# Mutations in a minibinder against a DUF2442 domain-containing protein

The target was a DUF2442 domain-containing protein from a Gammaproteobacteria bacterium.

Target sequence: MDETLIWRQCTDASERPMWCLLERIETSSITCTQGVYVIWHGGDEPETVRVGQAFFQPLAETLEALRGDEEVLAFRANGLFVTWAEVADAHKLDGVERYLGDRLEPLLGRRLAADPIEVNLPWGDE

Starting binder sequence: QSQYDNLEFDFEEEDDGLYATATELNTGLSRQVHIEGDRVVDAPDFSPELKSFILEKAREWRNR

Folding the sequences together gives this model.
Amino acid sequence: MDETLIWRQCTDASERPMWCLLERIETSSITCTQGVYVIWHGGDEPETVRVGQAFFQPLAETLEALRGDEEVLAFRANGLFVTWAEVADAHKLDGVERYLGDRLEPLLGRRLAADPIEVNLPWGDE
Amino acid sequence: QSQYDNLEFDFEEEDDGLYATATELNTGLSRQVHIEGDRVVDAPDFSPELKSFILEKAREWRNR
Repeated sequence: MDETLIWRQCTDASERPMWCLLERIETSSITCTQGVYVIWHGGDEPETVRVGQAFFQPLAETLEALRGDEEVLAFRANGLFVTWAEVADAHKLDGVERYLGDRLEPLLGRRLAADPIEVNLPWGDE
Repeated sequence: QSQYDNLEFDFEEEDDGLYATATELNTGLSRQVHIEGDRVVDAPDFSPELKSFILEKAREWRNR
């Protein structure tokens, strides 16, 4: 594992961790600016919808744009979940995104032509 | 005033539209962006402000 990420979560009414709903995140409270994100839907067979990075703009603006995207919103009937993680070294962004794309096989987007940088998965136990 | 002043663009016209290579000057990192007509294609995670900036640079390039 080349990099260990802290995947951000929300909390439920009991203050327990839960994955954030894309429609309900408070993007103005996201303080890390540089990092990666993962969006998935929670249907009977959950699938990764999109992975990406905050490129040229902060994560908060990146996630706000995704919340309005029609292709992403096409999966909203099953519940759209999101997590993000800071990547302190900008030179690692492409490699981390590439690895996530290889492992998670998102339904939307294209694979980067970068050497993958291995990271922990958001829900990877083990 | 622009938060994108650190971006440098190089454009190439192809059969299926305009391609912009945007390079962030402080890191040297680049990303290729596809433009069809007046829209940035396949960039759902770019804010409207970023898309508008890219399209303005494309218009300036076309009018050079």

All structures were modelled rather than measured, and every binding outcome is a prediction drawn from those models.

## T to S at position 27, P to D at position 44

Binder loop residue T27 made a backbone hydrogen bond to target H91, while P44, in another loop, rested against target R50 and D69. Introduced together, the mutations were a predicted setback for binding. No reliable complex was modelled, leaving the cause unresolved, and the starting binder remained the parent sequence.

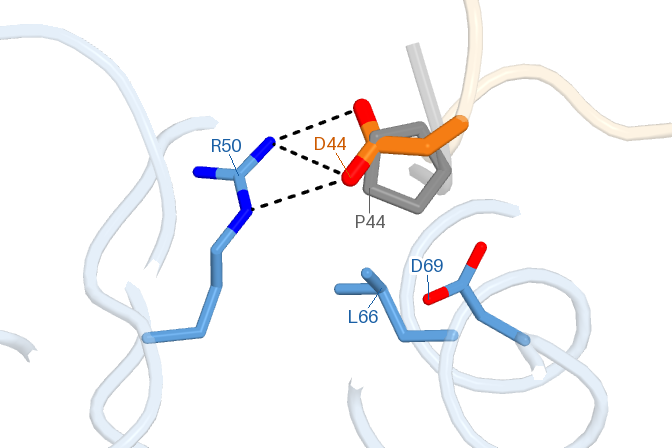
P to D at position 44, with the old side chain gray, the new one orange and target R50, L66 and D69 blue. These views use one predicted model apiece and draw its polar contacts as dashes; the discussion ignores those that don't recur across predictions.

## S to A at position 47

Binder loop residue S47 hydrogen-bonded to target Q57 through both backbone and side chain. Alanine left predicted binding about as it was and was not adopted. Only the backbone bond remained, suggesting that the hydroxyl was dispensable.

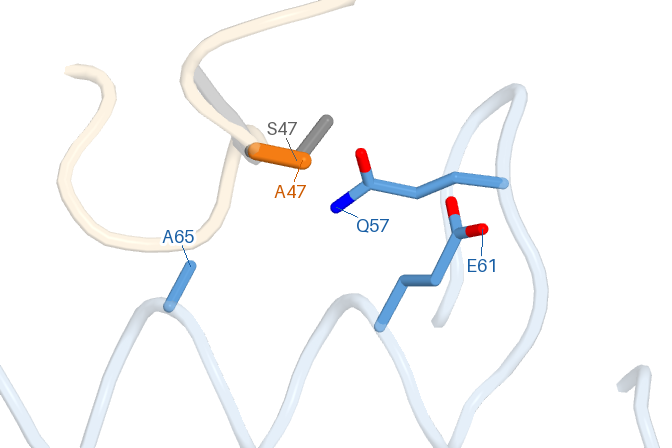
S to A at position 47, near target Q57, E61 and A65.

## F to H at position 46, L to I at position 50

Binder F46, in a loop, and L50, in the first helix, both touched target F56, with L50 also reaching target Q57. The predicted outcome for target engagement was a loss. The binder could not be placed confidently, but polar histidine may have suited the target's aromatic ring less well.

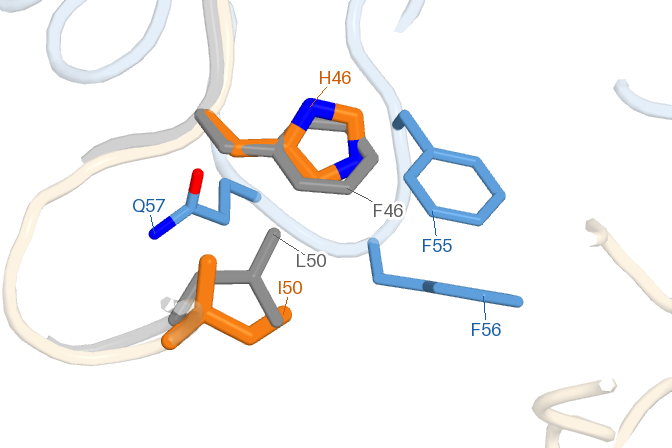
F to H at position 46 and L to I at position 50, near target F55, F56 and Q57.

## Q to K at position 3, R to K at position 31

Binder loop residue Q3 hydrogen-bonded to target E61. On the third strand, R31 lay against target F55 and F56 and formed a salt bridge with target D94. The double mutant was predicted to be a better binder and became the parent sequence.

K3 now formed a salt bridge with target E61, K31 kept the arginine's contacts, and binder L29 gained contact with target F55. The added charge pair plausibly helped, although neither mutation was tested alone.

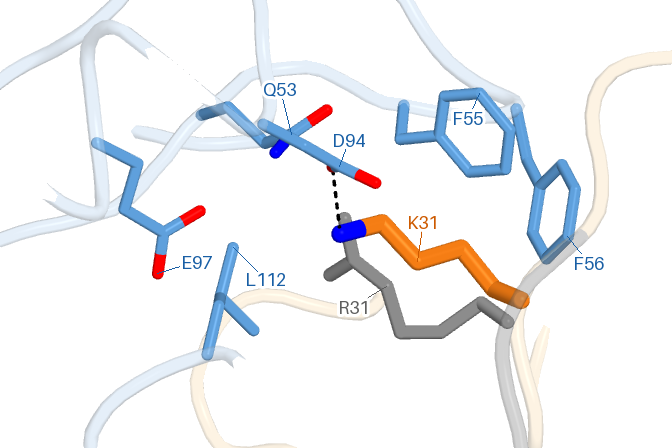
R to K at position 31, near target F55, F56 and D94.

## E to W at position 24, D to R at position 45

Binder E24, on the second strand, touched target F56. Loop residue D45 fitted against target Y37, T62 and L66, hydrogen-bonding to Y37 and, through the backbone, to target Q57. Carrying both mutations, the design was predicted to bind far more weakly than the parent sequence. It had no dependable pose, perhaps because arginine was too long for the aspartate's site.

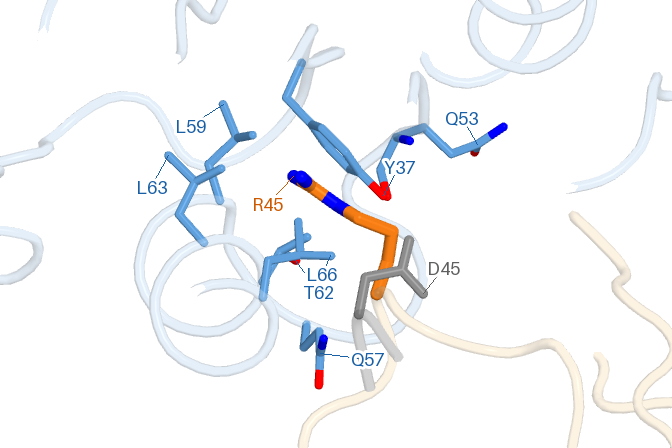
D to R at position 45, overlaid on the earlier design's pose, near target Y37, T62 and L66.

## L to M at position 50

Binder L50 lay against target F56 and Q57. The methionine variant was computed to bind less tightly than the parent sequence. M50 retained both contacts, but binder D45 lost its packing against target Y37 and T62, suggesting that the longer side chain disturbed the neighbouring loop.

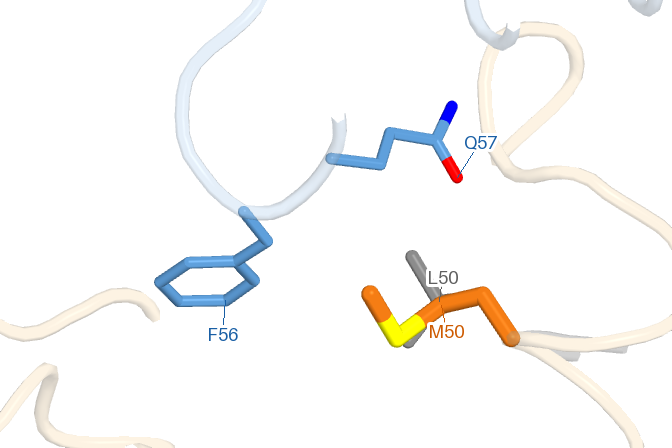
L to M at position 50, near target F56 and Q57.

## L to I at position 50

The same leucine, beside target F56 and Q57, was exchanged for its isomer. Introduced alone, isoleucine was a setback for modelled binding. I50 touched only F56. Binder P44 lost target D69, while binder D45 lost target L66 and approached the like-charged target E97. Branching nearer the backbone may have shifted the loop.

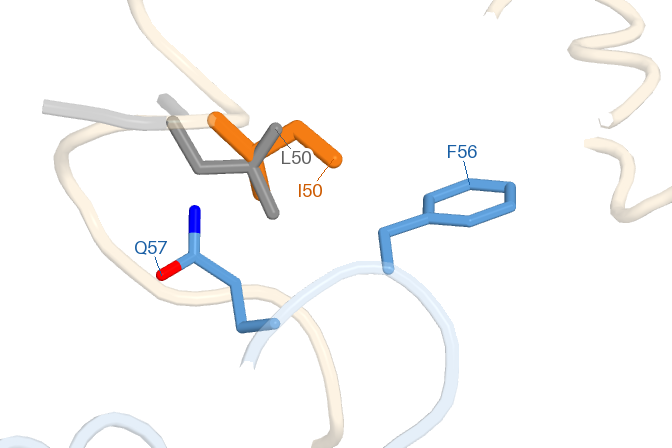
L to I at position 50, near target F56 and Q57.

## P to S at position 44, L to H at position 50

Binder P44 contacted target R50 and D69, and L50 contacted target F56 and Q57. The two polar replacements greatly weakened predicted binding. No credible complex emerged, so a looser loop and poorer nonpolar packing remained only possible explanations.

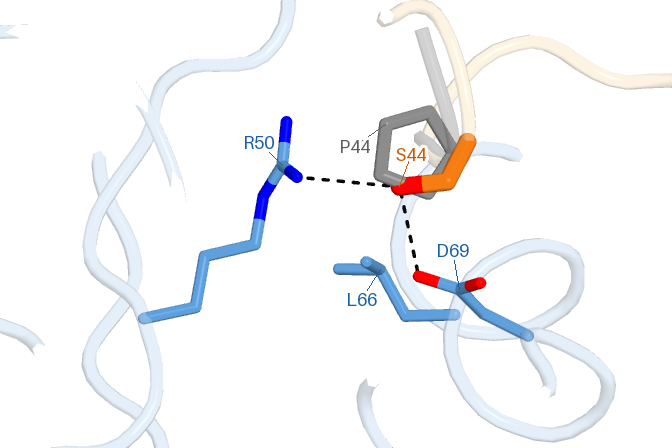
P to S at position 44, near target R50, L66 and D69.

## K to L at position 31

Binder K31 ran along target F55 and F56 and paired with target D94. With leucine, the computed outcome for engagement was a loss. L31 kept only F56, suggesting that the position needed both reach and a positive charge.

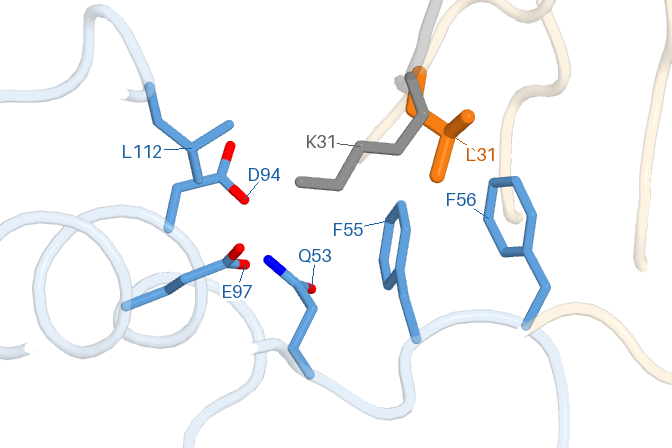
K to L at position 31, near target F55, F56 and D94.

## S to L at position 47, L to S at position 50

Binder S47 hydrogen-bonded to target Q57, while L50 touched target F56 and Q57. Swapping them gave a predicted binder far poorer than the parent sequence. Its pose was uncertain. Since alanine had been tolerated at 47, added bulk there or lost bulk at 50 seemed likelier causes than the missing hydroxyl.

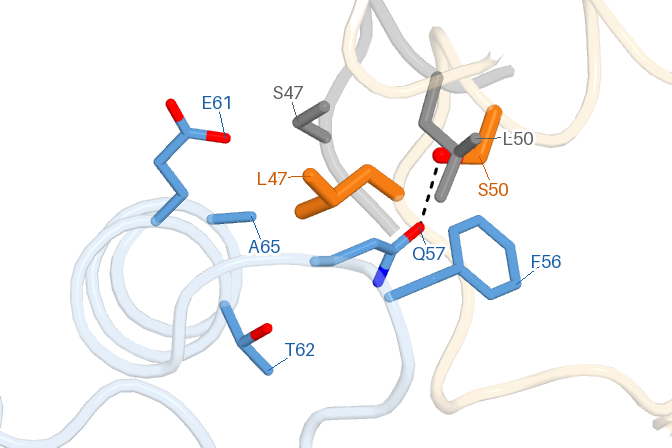
S to L at position 47 and L to S at position 50, near target F56 and Q57.

## K to Y at position 31

Binder K31 linked target F55, F56 and D94. Carrying tyrosine instead, the design was expected to bind much more weakly than the parent sequence. It could not be positioned reliably. A rigid, uncharged ring presumably could neither follow lysine's path nor replace its salt bridge.

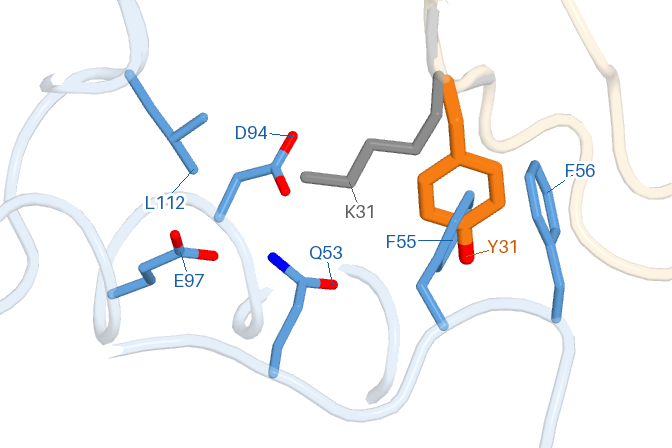
K to Y at position 31, overlaid on the earlier design's pose, near target F55, F56 and D94.

## A to I at position 22, S to D at position 47

Binder A22, on the second strand, touched target F56, and S47 hydrogen-bonded to target Q57. This variant was predicted to bind less tightly than the parent sequence. I22 still touched F56, and D47 kept only the backbone bond, as alanine had. Crowding at 22 or a negative charge near target E61 may have been responsible.

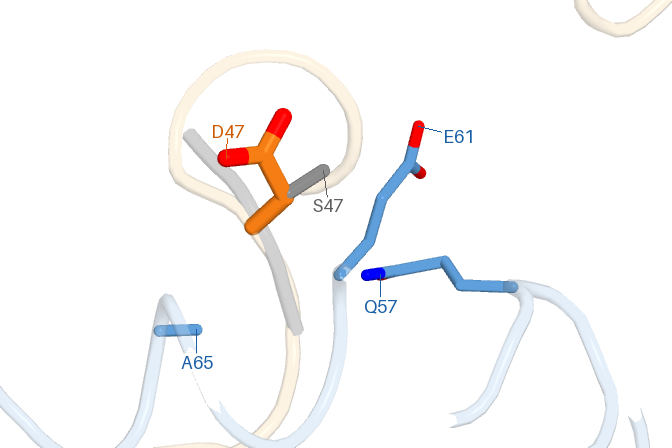
S to D at position 47, near target Q57, E61 and A65.

## P to I at position 44, D to Q at position 45

Binder P44 met target R50 and D69, while D45 engaged target Y37, Q57, T62 and L66. Introduced together, the mutations were a large setback for predicted binding. No trustworthy contacts could be assigned, though adjacent larger residues may have distorted the loop.

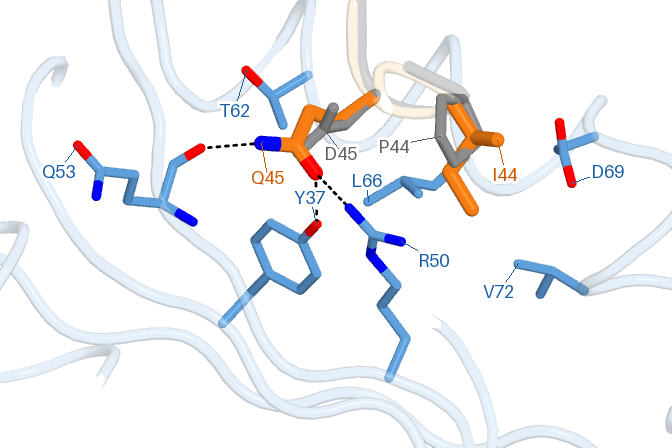
P to I at position 44 and D to Q at position 45, near target Y37, R50, L66 and D69.

## L to F at position 29

On the third strand, binder L29 nestled against target F55, A90 and H91. Phenylalanine weakened modelled binding. F29 touched the same residues, so the contacts did not explain the loss.

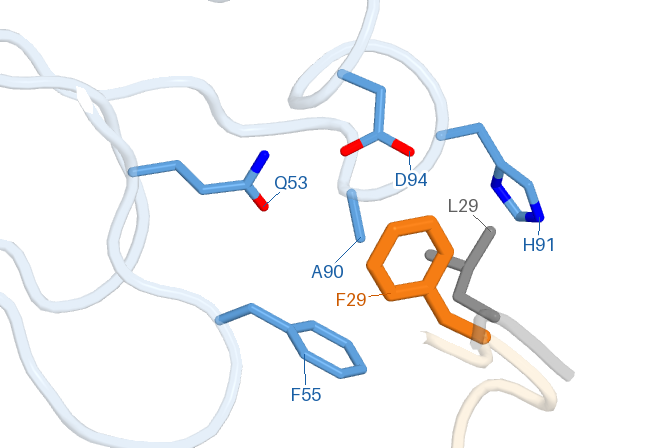
L to F at position 29, near target F55, A90 and H91.

## E to D at position 24, D to R at position 45

Binder E24 touched target F56, and D45 engaged target Y37, Q57, T62 and L66. The predicted outcome for engagement was a large loss, with no well-defined complex. Both designs containing R45 had now fared very poorly, which cast suspicion on arginine without isolating its effect.

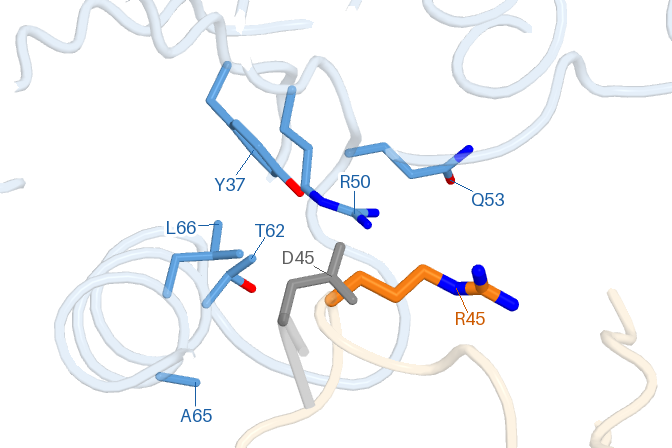
D to R at position 45, near target Y37, R50, T62 and L66.

## Y to M at position 4, K to W at position 31

Binder loop residue Y4 only grazed target F56 and E61, whereas K31 engaged target F55, F56 and D94. The pair gave a much poorer predicted binder than the parent sequence. Its placement was unresolved, but the leucine and tyrosine results pointed to the loss of K31.

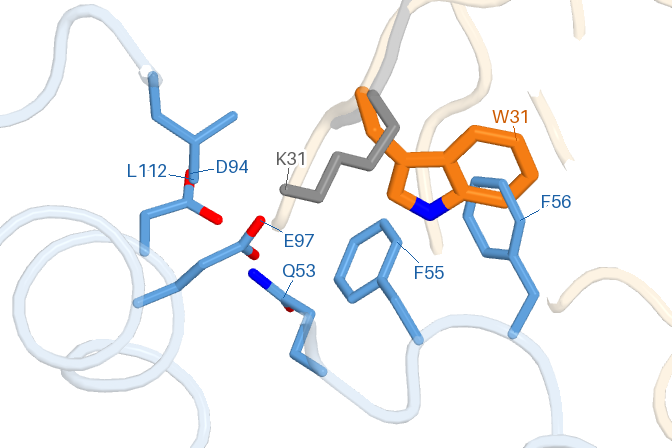
K to W at position 31, overlaid on the earlier design's pose, near target F55, F56 and D94.

## F to Y at position 46

Binder F46 rested on target F56. Carrying tyrosine, the design was predicted to bind more strongly and became the parent sequence. Y46 preserved the aromatic contact, and binder K31 gained a hydrogen bond to target Q53, so the benefit may have been indirect.

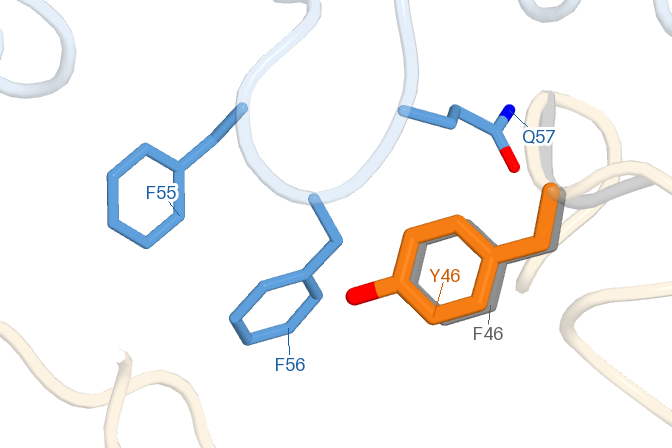
F to Y at position 46, near target F55, F56 and Q57.

## Q to N at position 1, T to V at position 27

The binder's terminal Q1 had no persistent target contact, and T27 by now only brushed target F55, A90 and H91. This variant was computed to bind more tightly than the parent sequence and was retained. N1 still lacked a stable contact, V27 lightly touched target A90 and H91, and binder L50 lost target F56. These contacts did not account for the gain.

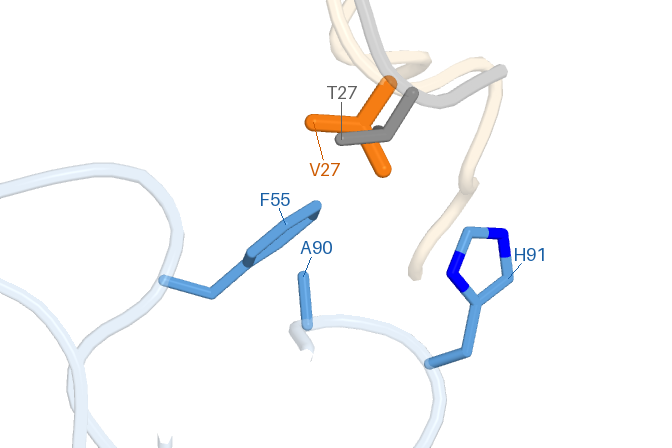
T to V at position 27, near target F55, A90 and H91.

## The final design and what the predictions favored

The best design carried N1, K3, V27, K31 and Y46. It had a confidently modelled interface and was predicted to bind far better than the starting binder.

Final binder sequence: NSKYDNLEFDFEEEDDGLYATATELNVGLSKQVHIEGDRVVDAPDYSPELKSFILEKAREWRNR

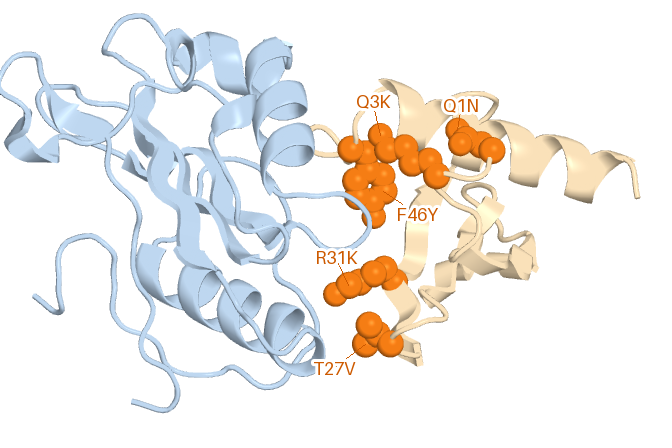
The final complex, with the target pale blue, the binder pale orange and side chains differing from the start as orange spheres.

The predictions favored a binder that surrounded target F56, here with L7, A22, E24, K31 and Y46, and matched nearby charges: binder K3 with target E61, K31 with target D94, and D42 with target R110. Position 31 was best served by a long, flexible, positive side chain, rather than leucine or an aromatic ring. Tyrosine was preferred at 46, and leucine at 29 and 50, where even conservative replacements lowered predicted binding.

They also favored keeping binder P44 against target R50, L66 and D69, and the short, acidic D45 hydrogen-bonded to target Y37 and Q57, although both positions were changed only in double mutants. Binder position 47 kept its backbone bond to target Q57 with either serine or alanine, while designs that included a bulky or acidic residue there were disfavored.